# A nanobody against an anti-sigma-factor antagonist

Our starting design is a nanobody that lays its three binding loops across a largely helical face of its target, the anti-sigma-factor antagonist of Actinobacillus delphinicola.

Here is the target: MQPSHPLCWDVITQDGNTHIYLNGELSRNTLMPLWDIYKKVEKEFFPPNPHIVWHFDKIVQLDSAGFALLCDFLHAGEQRGTQQIATCSPQFLTLADLFGLTSWMKGFLPATT

And the starting nanobody: QVQLQESGGGLVAAGGSLRLSCAASGNISDFFVMGWYRQAPGKERELVASIFGLGMTLYADSVKGRFTISRDNAKNTVYLAMASLKPEDTAVYYCAAASPPGAGILDPGGGGYDYWGQGTQVTVSS

Folding the sequences together gives this model.
């Protein structure tokens, strides 16, 4: 089945920060190209000890597989440098609650919605 | 078709340790997630631990602090190190993998895995 909102992403460097914007459907049906590219980009193009700013508010459909990918990205970010989630959707927060991950994410989550 | 083969099971006294290995016929770096399940007699198969492609790990509450999942891409192998074993850990242990994962991959009961090994028996004597 073709997604009604294709997954798209943009990576932008601004003021020494790496901003990553995700939009569209992030799900079992769409996540593999993003995972493949992230593995390549992280190894080849990220500076040492990067600061990553995640923008999740334009993800319009998010399932548990897509959420697992985001969690794996956040885990990897903890190992490489520093990061924050600048924006996220209510669906993201709902899944974080459902899977008991909100405490782990408190240091990354925005202070206000 | 990916084939997964578990090894390292056996009989161990309570409080003991074992390390299970899962060898894959394909390149394990191509799997988004790999994990271990177990099934005790008369019980449903349950997720024990998962390891994701960038290193995130998840554990069932019943094994947290006692079991460790790890992967070695050079050896094409995923491990489950089991310490402080209890008779309740007695089960057949299965290796599983997915790429991409199914929608239920984070569920506490497990799900979303496509490839399965044949299993290895672990028996913990009291």
């Amino acid at each position: 089945m073709q997604p009604s909102h294709p997954l798209c992403w943009d990576v932008i460097t601004q003021d020494g920060n790496t901003h990553i914007y995700l939009n569209g459907e992030l799900s079992r049906n769409t996540l593999m190209p993003l995972w493949d590219i992230y593995k390549k980009v992280e190894k080849e193009f990220f500076p040492p000890n990067p600061h990553i700013v995640w923008h999740f508010d334009k993800i319009v459909q998010l399932d548990s597989a897509g959420f697992a990918l985001l969690c794996d990205f956040l885990h990897a970010g903890e190992q490489r440098g520093t990061q924050q989630i600048a924006t996220c959707s209510p669906q993201f927060l709902t899944l974080a609650d459902l899977f008991g991950l909100t405490s782990w994410m408190k240091g990354f989550l925005p202070a206000t919605t | 078709q990916v084939q997964l083969q578990e090894s390292g099971g056996g009989l161990v006294a309570a409080g003991g340790s074992l390390r299970l290995s899962c060898a894959a016929s394909g390149n394990i770096s191509d799997f988004f997630v790999m994990g271990w399940y177990r099934q005790a007699p008369g019980k449903e198969r349950e997720l024990v631990a998962s390891i994701f492609g960038l290193g995130m790990t998840l554990y069932a509450d019943s094994v947290k602090g006692r079991f460790t999942i790890s992967r070695d891409n050079a050896k094409n192998t995923v491990y489950l190190a089991m310490a402080s074993l209890k008779p309740e850990d007695t089960a057949v242990y299965y290796c599983a993998a997915a790429s991409p994962p199914g929608a239920g991959i984070l569920d506490p009961g497990g799900g979303g895995y496509d490839y399965w090994g044949q299993g290895t028996q672990v028996t913990v004597s009291s």

In CDR1, the binder's Phe32 rests against target Trp35, Ala68 and Leu69. CDR2 gathers around target Asp72, offering it backbone hydrogen bonds from Gly53 through Met56. In CDR3, Pro100, Pro101 and Asp114 meet target Arg28, while Leu106 covers a hydrophobic patch.

Every structure and binding outcome you will meet here is computed, and none has been measured. In each round, we compare a variant with the incumbent, the best design so far.

## The CDR2 turn and its neighbours

Round 1 makes Gly55Ser in CDR2, and the variant is predicted to bind far more weakly. The glycine's backbone hydrogen-bonds to target Asp72 and His75. With serine, the nanobody cannot be placed reliably, so we have no new contacts to inspect. Perhaps the turn needs a backbone shape that glycine adopts easily.

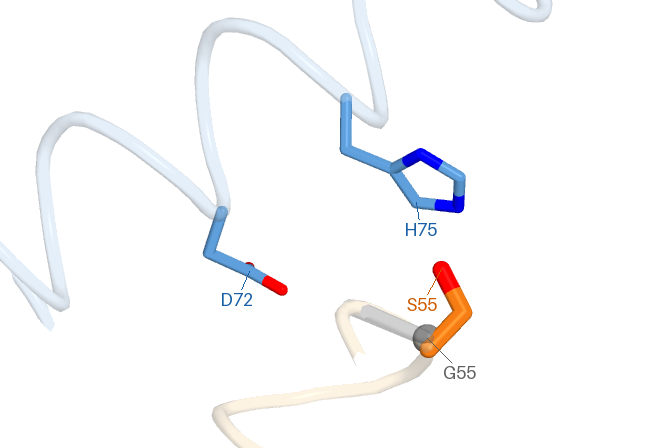
Gly55Ser beside target Asp72 and His75, with the old side chain in gray, the new one in orange and target residues in blue. Throughout, dashed lines are the polar contacts of just the one model drawn; a bond that most other predictions lack is treated as absent in the text.

Round 2 combines Phe52Ser, Gly53Leu and Pro101Glu, which together are expected to hurt badly. In the incumbent, Phe52 lies against target Ala68 and Asp72, Gly53 bonds to that aspartate, and Pro101 meets target Arg28, Leu31 and Ala65. No dependable arrangement emerges for the variant. Losing an aromatic ring or putting charge near nonpolar surface could each be costly, but we cannot separate the substitutions.

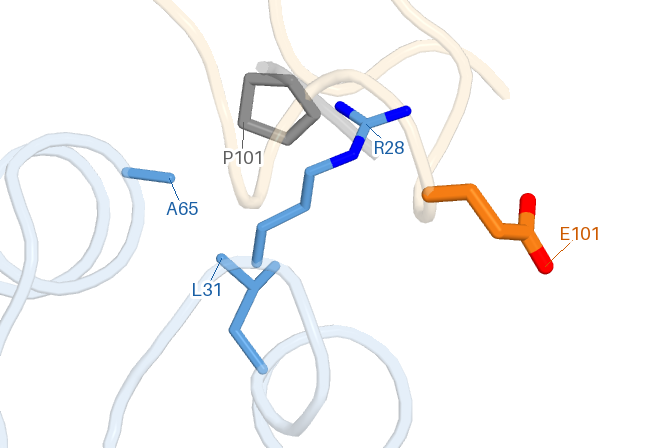
Pro101Glu, overlaid on the earlier design's pose, with target Arg28, Leu31 and Ala65.

In round 3, Asp30Gly, Leu54Val and Leu106Ile are predicted to impair binding severely. Asp30 only grazes target Trp35, but Leu54 nestles among target Tyr38, Asp72, Phe73 and Ala76, and Leu106 covers target Phe67, Ala68 and Phe99. Valine and isoleucine branch closer to the backbone and may fit these surfaces poorly, though the variant's placement is too uncertain to tell.

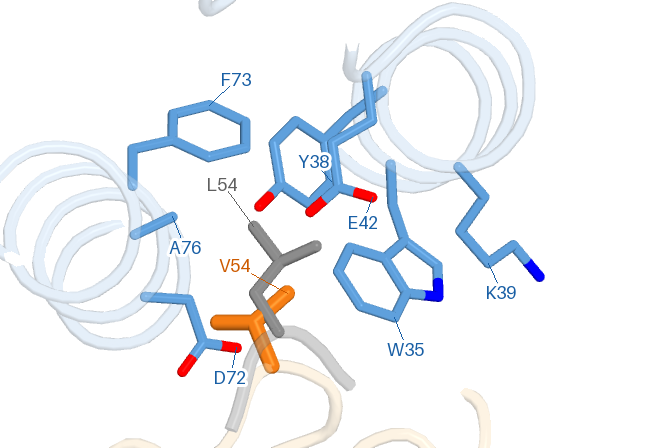
Leu54Val among target Trp35, Tyr38, Lys39, Glu42, Asp72, Phe73 and Ala76.

Round 4 tries Gly55Ala, and the prediction is much weaker binding. As with serine, we get no trustworthy complex in which to find the bonds to target Asp72 and His75. Since even a methyl group is too much, I infer that this position needs glycine's small size or backbone freedom.

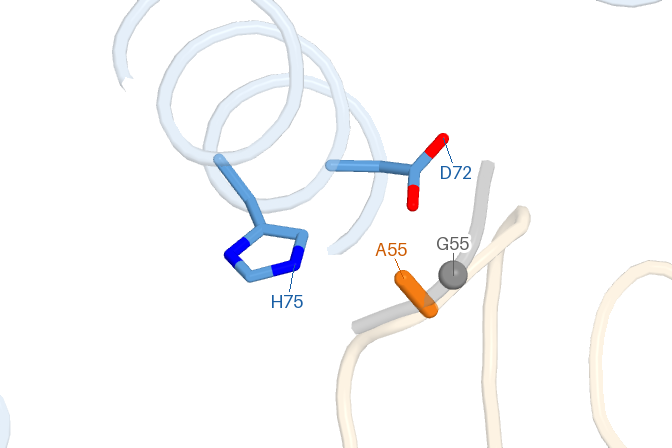
Gly55Ala next to target Asp72 and His75.

Round 5 brings Ser29Glu, Gly53Asn and Asp107Arg, one in each loop, and the set is expected to hurt. Asn53 keeps the backbone bond to target Asp72 and reaches Trp35, while binder Met56 gains target Trp104. Position 29 loses its faint contact with target Trp35 and Lys39, as does 107 with target Phe99. These contacts do not readily explain the decline.

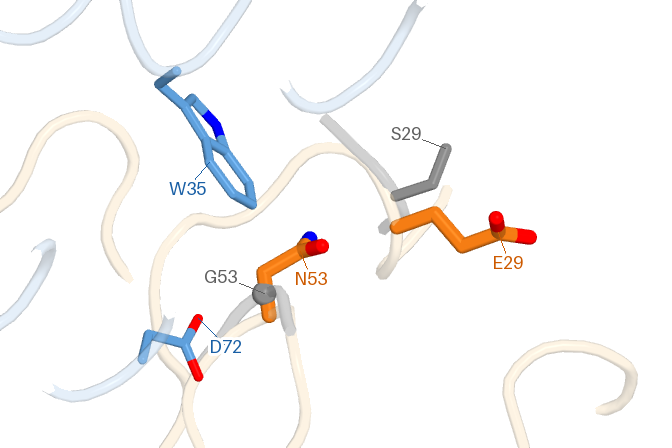
Gly53Asn and Ser29Glu, with target Trp35 and Asp72.

## CDR3 and the phenylalanine patch

For round 6, CDR3 takes Leu106Phe, Asp107Asn and Gly112Tyr, and predicted binding falls sharply. Of the original residues, only Leu106 sits firmly on the patch around target Phe67 and Phe99. Asp107 brushes its edge, and Gly112 has no lasting partner. Without a credible structure for the variant, we cannot assign blame.

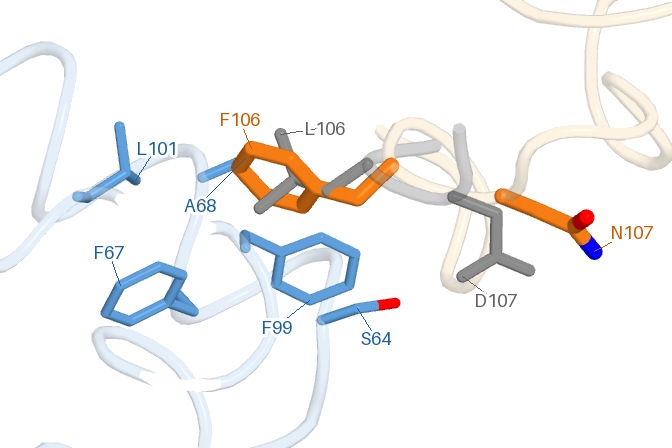
Leu106Phe and Asp107Asn near target Ser64, Phe67, Ala68, Phe99 and Leu101.

Round 7 is Leu106Arg alone, which is predicted to impair binding greatly. Leucine offers target Phe67, Ala68 and Phe99 a nonpolar surface, whereas the arginine variant finds no convincing placement. The likely problem is the cost of taking a charged group out of water to cover that patch.

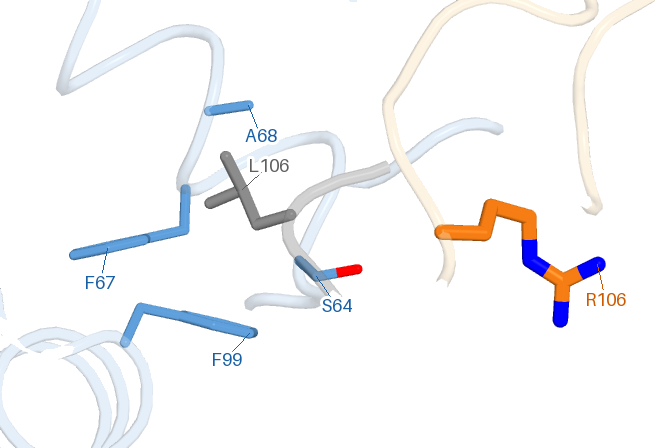
Leu106Arg, superimposed on the earlier design's pose, with target Ser64, Phe67, Ala68 and Phe99.

With Gly53Ile, Met56Phe and Leu106Phe, the round 8 variant is predicted to bind more weakly. Yet each new side chain adds a target partner: Ile53 reaches Trp35, Phe56 reaches Leu101 and Trp104, and Phe106 reaches Ser64. Binder Pro101, meanwhile, leaves target Ala65. More contact need not mean a better design. Replacing Gly53 may strain the turn, but that change is not isolated.

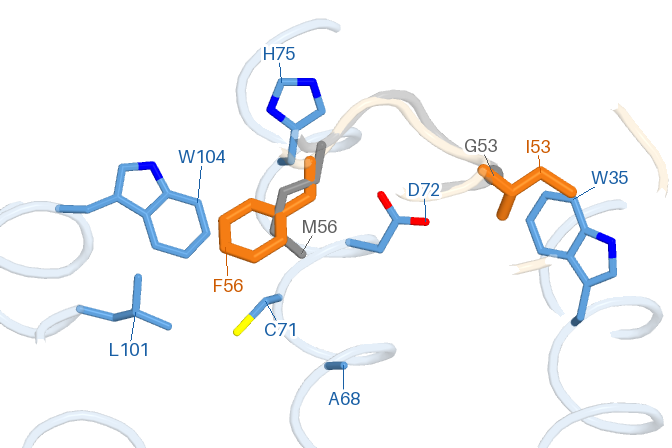
Met56Phe and Gly53Ile with target Trp35, Ala68, Cys71, Asp72, His75, Leu101 and Trp104.

## Around the target's Trp35 and Asp72 helices

Round 9 puts Phe31Pro into CDR1, and predicted binding is essentially unchanged. Phe31 only skims target Trp35, and proline makes no regular contact, although binder Asp30 gains a salt bridge to target Lys39. The ring seems to contribute little. Our incumbent is still the starting design.

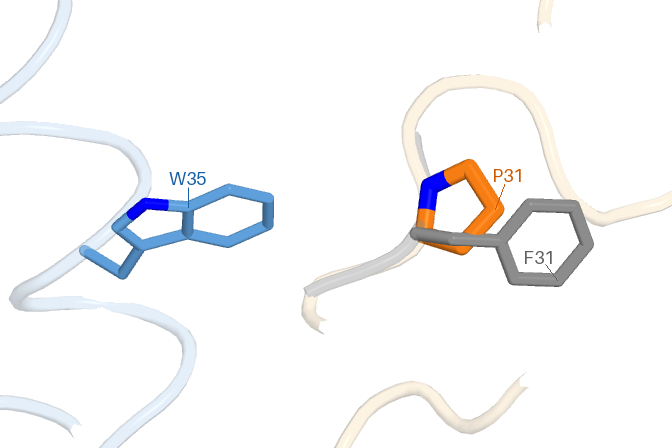
Phe31Pro near target Trp35.

Met56Tyr, Pro100Leu and Pro101Trp make up round 10, and they are expected to hurt a great deal. Met56 lies along target Cys71, Asp72 and His75, while the prolines together meet target Arg28, Leu31, Met32 and Ala65. The variant's contacts cannot be read reliably. Removing both prolines may loosen CDR3, or the larger side chains may not fit.

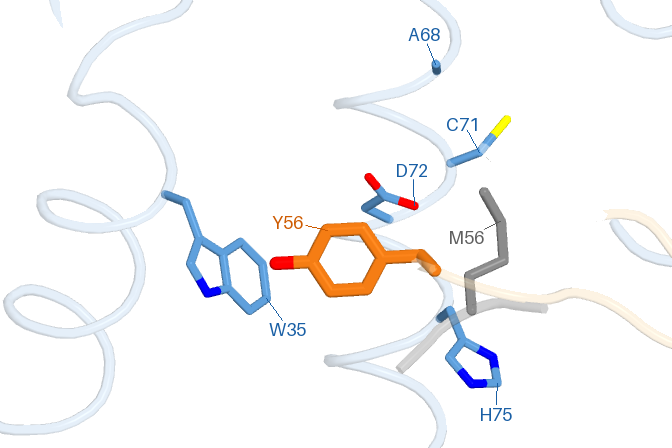
Met56Tyr with target Trp35, Ala68, Cys71, Asp72 and His75.

Round 11 introduces Ser29Tyr, Phe52Arg and Gly102Glu, and weaker binding is predicted. Arg52 forms a salt bridge with target Asp72 but gives up the ring's contact with Ala68. At formerly marginal positions, Glu102 pairs with target Arg28 and Tyr29 meets target Met32. However, the nanobody shifts: its Phe31 settles onto target Leu31 and Trp35, and its Phe32 leaves target Trp35, Ala68 and Leu69. The new charge pairs apparently cannot repay the lost packing.

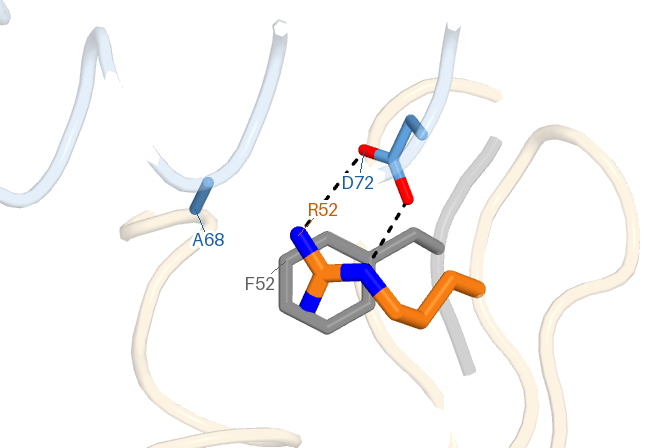
Phe52Arg beside target Ala68 and Asp72.

Round 12 takes Met56Phe by itself, and this variant is predicted to bind more tightly. Phenylalanine preserves methionine's contacts with target Cys71, Asp72 and His75, including the backbone bond, and extends to Leu101 and Trp104. Elsewhere, binder Asp30 pairs with target Lys39, and binder Ile105 meets target Ala65. The broad ring probably fills this hydrophobic site better, a benefit that its companions in round 8 seem to mask. We carry Met56Phe forward in a new incumbent.

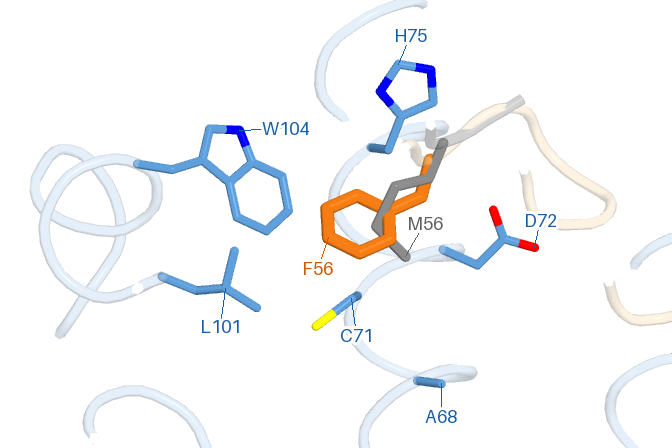
Met56Phe among target Ala68, Cys71, Asp72, His75, Leu101 and Trp104.

## The rim and the CDR3 surface

Round 13 adds Gly112Asp in CDR3, which is expected to make no real difference. Neither residue holds a contact with the target, so the charge presumably stays in water. Binder Pro101 gains target Met32 and binder Ala103 gains target Arg28, without evident benefit. We keep the glycine.

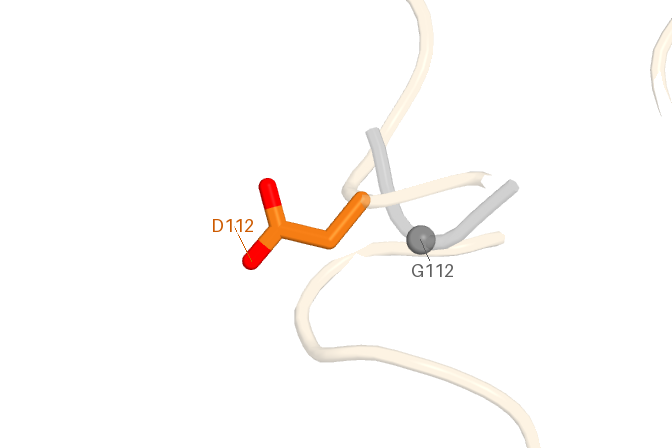
Gly112Asp, with no target residue close enough to draw.

In round 14, Leu58Ala is predicted to impair binding. This CDR2 leucine leans on target Leu101, which binder Phe56 also touches, and alanine no longer reaches it. That suggests even this small hydrophobic contact is worth having, and Leu58 stays.

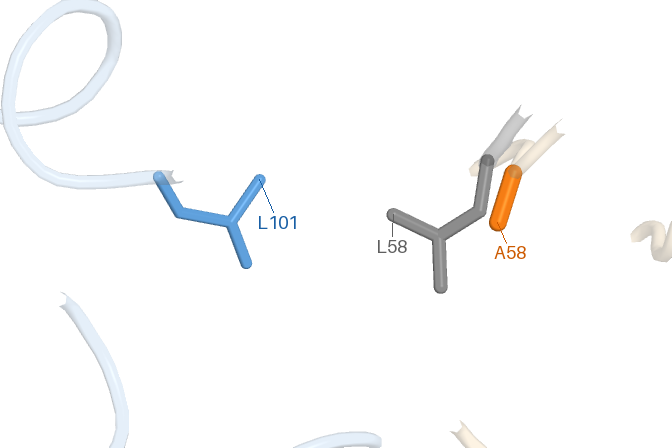
Leu58Ala near target Leu101.

Round 15 alters CDR3 with Ser99Pro, Pro100Phe and Leu106Phe, and the combination is predicted to improve binding. Position 99 remains marginal. Position 100 trades target Met32 for Trp35, an attractive partner for an aromatic ring. Phe106 holds target Phe67, Ala68 and Phe99, dropping the incumbent's contact with Ser64.

The effects spread to target Tyr38, which gains packing from binder Phe32 and hydrogen bonds with the Gly53 and Leu54 backbone. In exchange, binder Phe32, Phe52 and Pro101 lose target Leu31, Ala68 and Ala65, respectively. No single substitution earns the credit, and Leu106Phe also appears in the unsuccessful rounds 6 and 8. All three enter the incumbent.

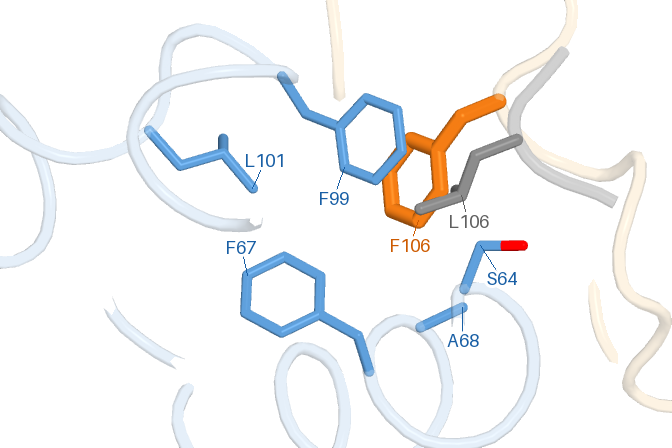
Leu106Phe with target Ser64, Phe67, Ala68, Phe99 and Leu101.

Round 16 makes Ser29Trp in CDR1, and binding is predicted to be far weaker. Serine lightly touches target Lys39, while tryptophan finds no stable partner. The binder loses the Asp30 salt bridge to target Lys39, along with packing from Phe32 onto target Tyr38 and from Leu54 onto target Val41. Gains at binder Phe52, Phe100 and Phe106 apparently fail to compensate. The bulky ring may disturb how CDR1 sits, and we retain serine.

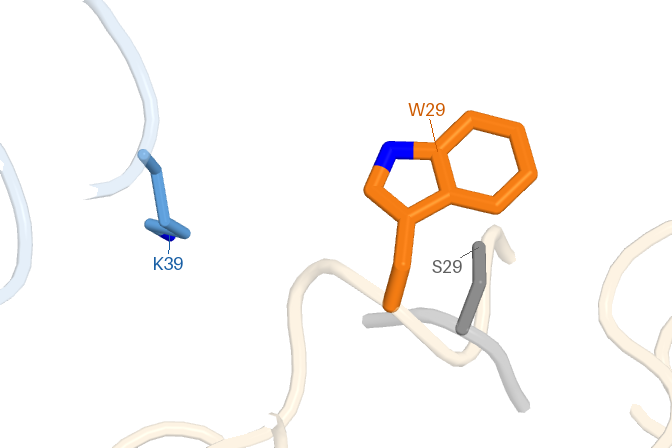
Ser29Trp near target Lys39.

## The whole interface

The best design overall carries Met56Phe, Ser99Pro, Pro100Phe and Leu106Phe. It is predicted to bind far more tightly than the start, with a confidently modelled interface.

Its sequence is: QVQLQESGGGLVAAGGSLRLSCAASGNISDFFVMGWYRQAPGKERELVASIFGLGFTLYADSVKGRFTISRDNAKNTVYLAMASLKPEDTAVYYCAAAPFPGAGIFDPGGGGYDYWGQGTQVTVSS

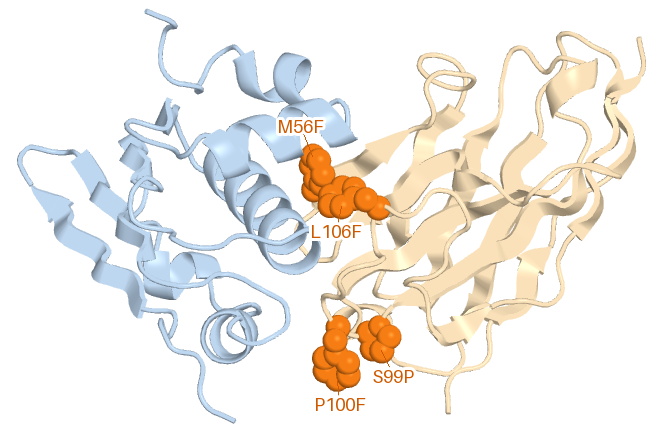
The final complex, with the target in pale blue, the binder in pale orange and side chains that differ from the start as orange spheres.

So what does this target want? The predictions favor a CDR2 backbone that hydrogen-bonds to target Asp72, supported by bonds to Tyr38 and His75. That turn does best with glycine at 55, and probably with Gly53 and Leu54, although those two are only changed alongside other positions.

Around the turn, the predictions favor hydrophobic side chains. Binder Phe56 reaches target Leu101 and Trp104, with binder Leu58 alongside, and single substitutions support both choices. Binder Phe32, Phe100 and Pro101 gather at target Trp35, and binder Phe106 covers target Phe67, Ala68 and Phe99. Pro99, Phe100 and Phe106 are supported only as a group. At the edges, binder Asp30 pairs with target Lys39, and the Ala103 backbone bonds to target Ser64.

The same predictions argue against adding a side chain at binder position 55, putting arginine at 106, trimming 58 or placing tryptophan at 29. They also suggest caution with new salt bridges that come at the price of established hydrophobic packing.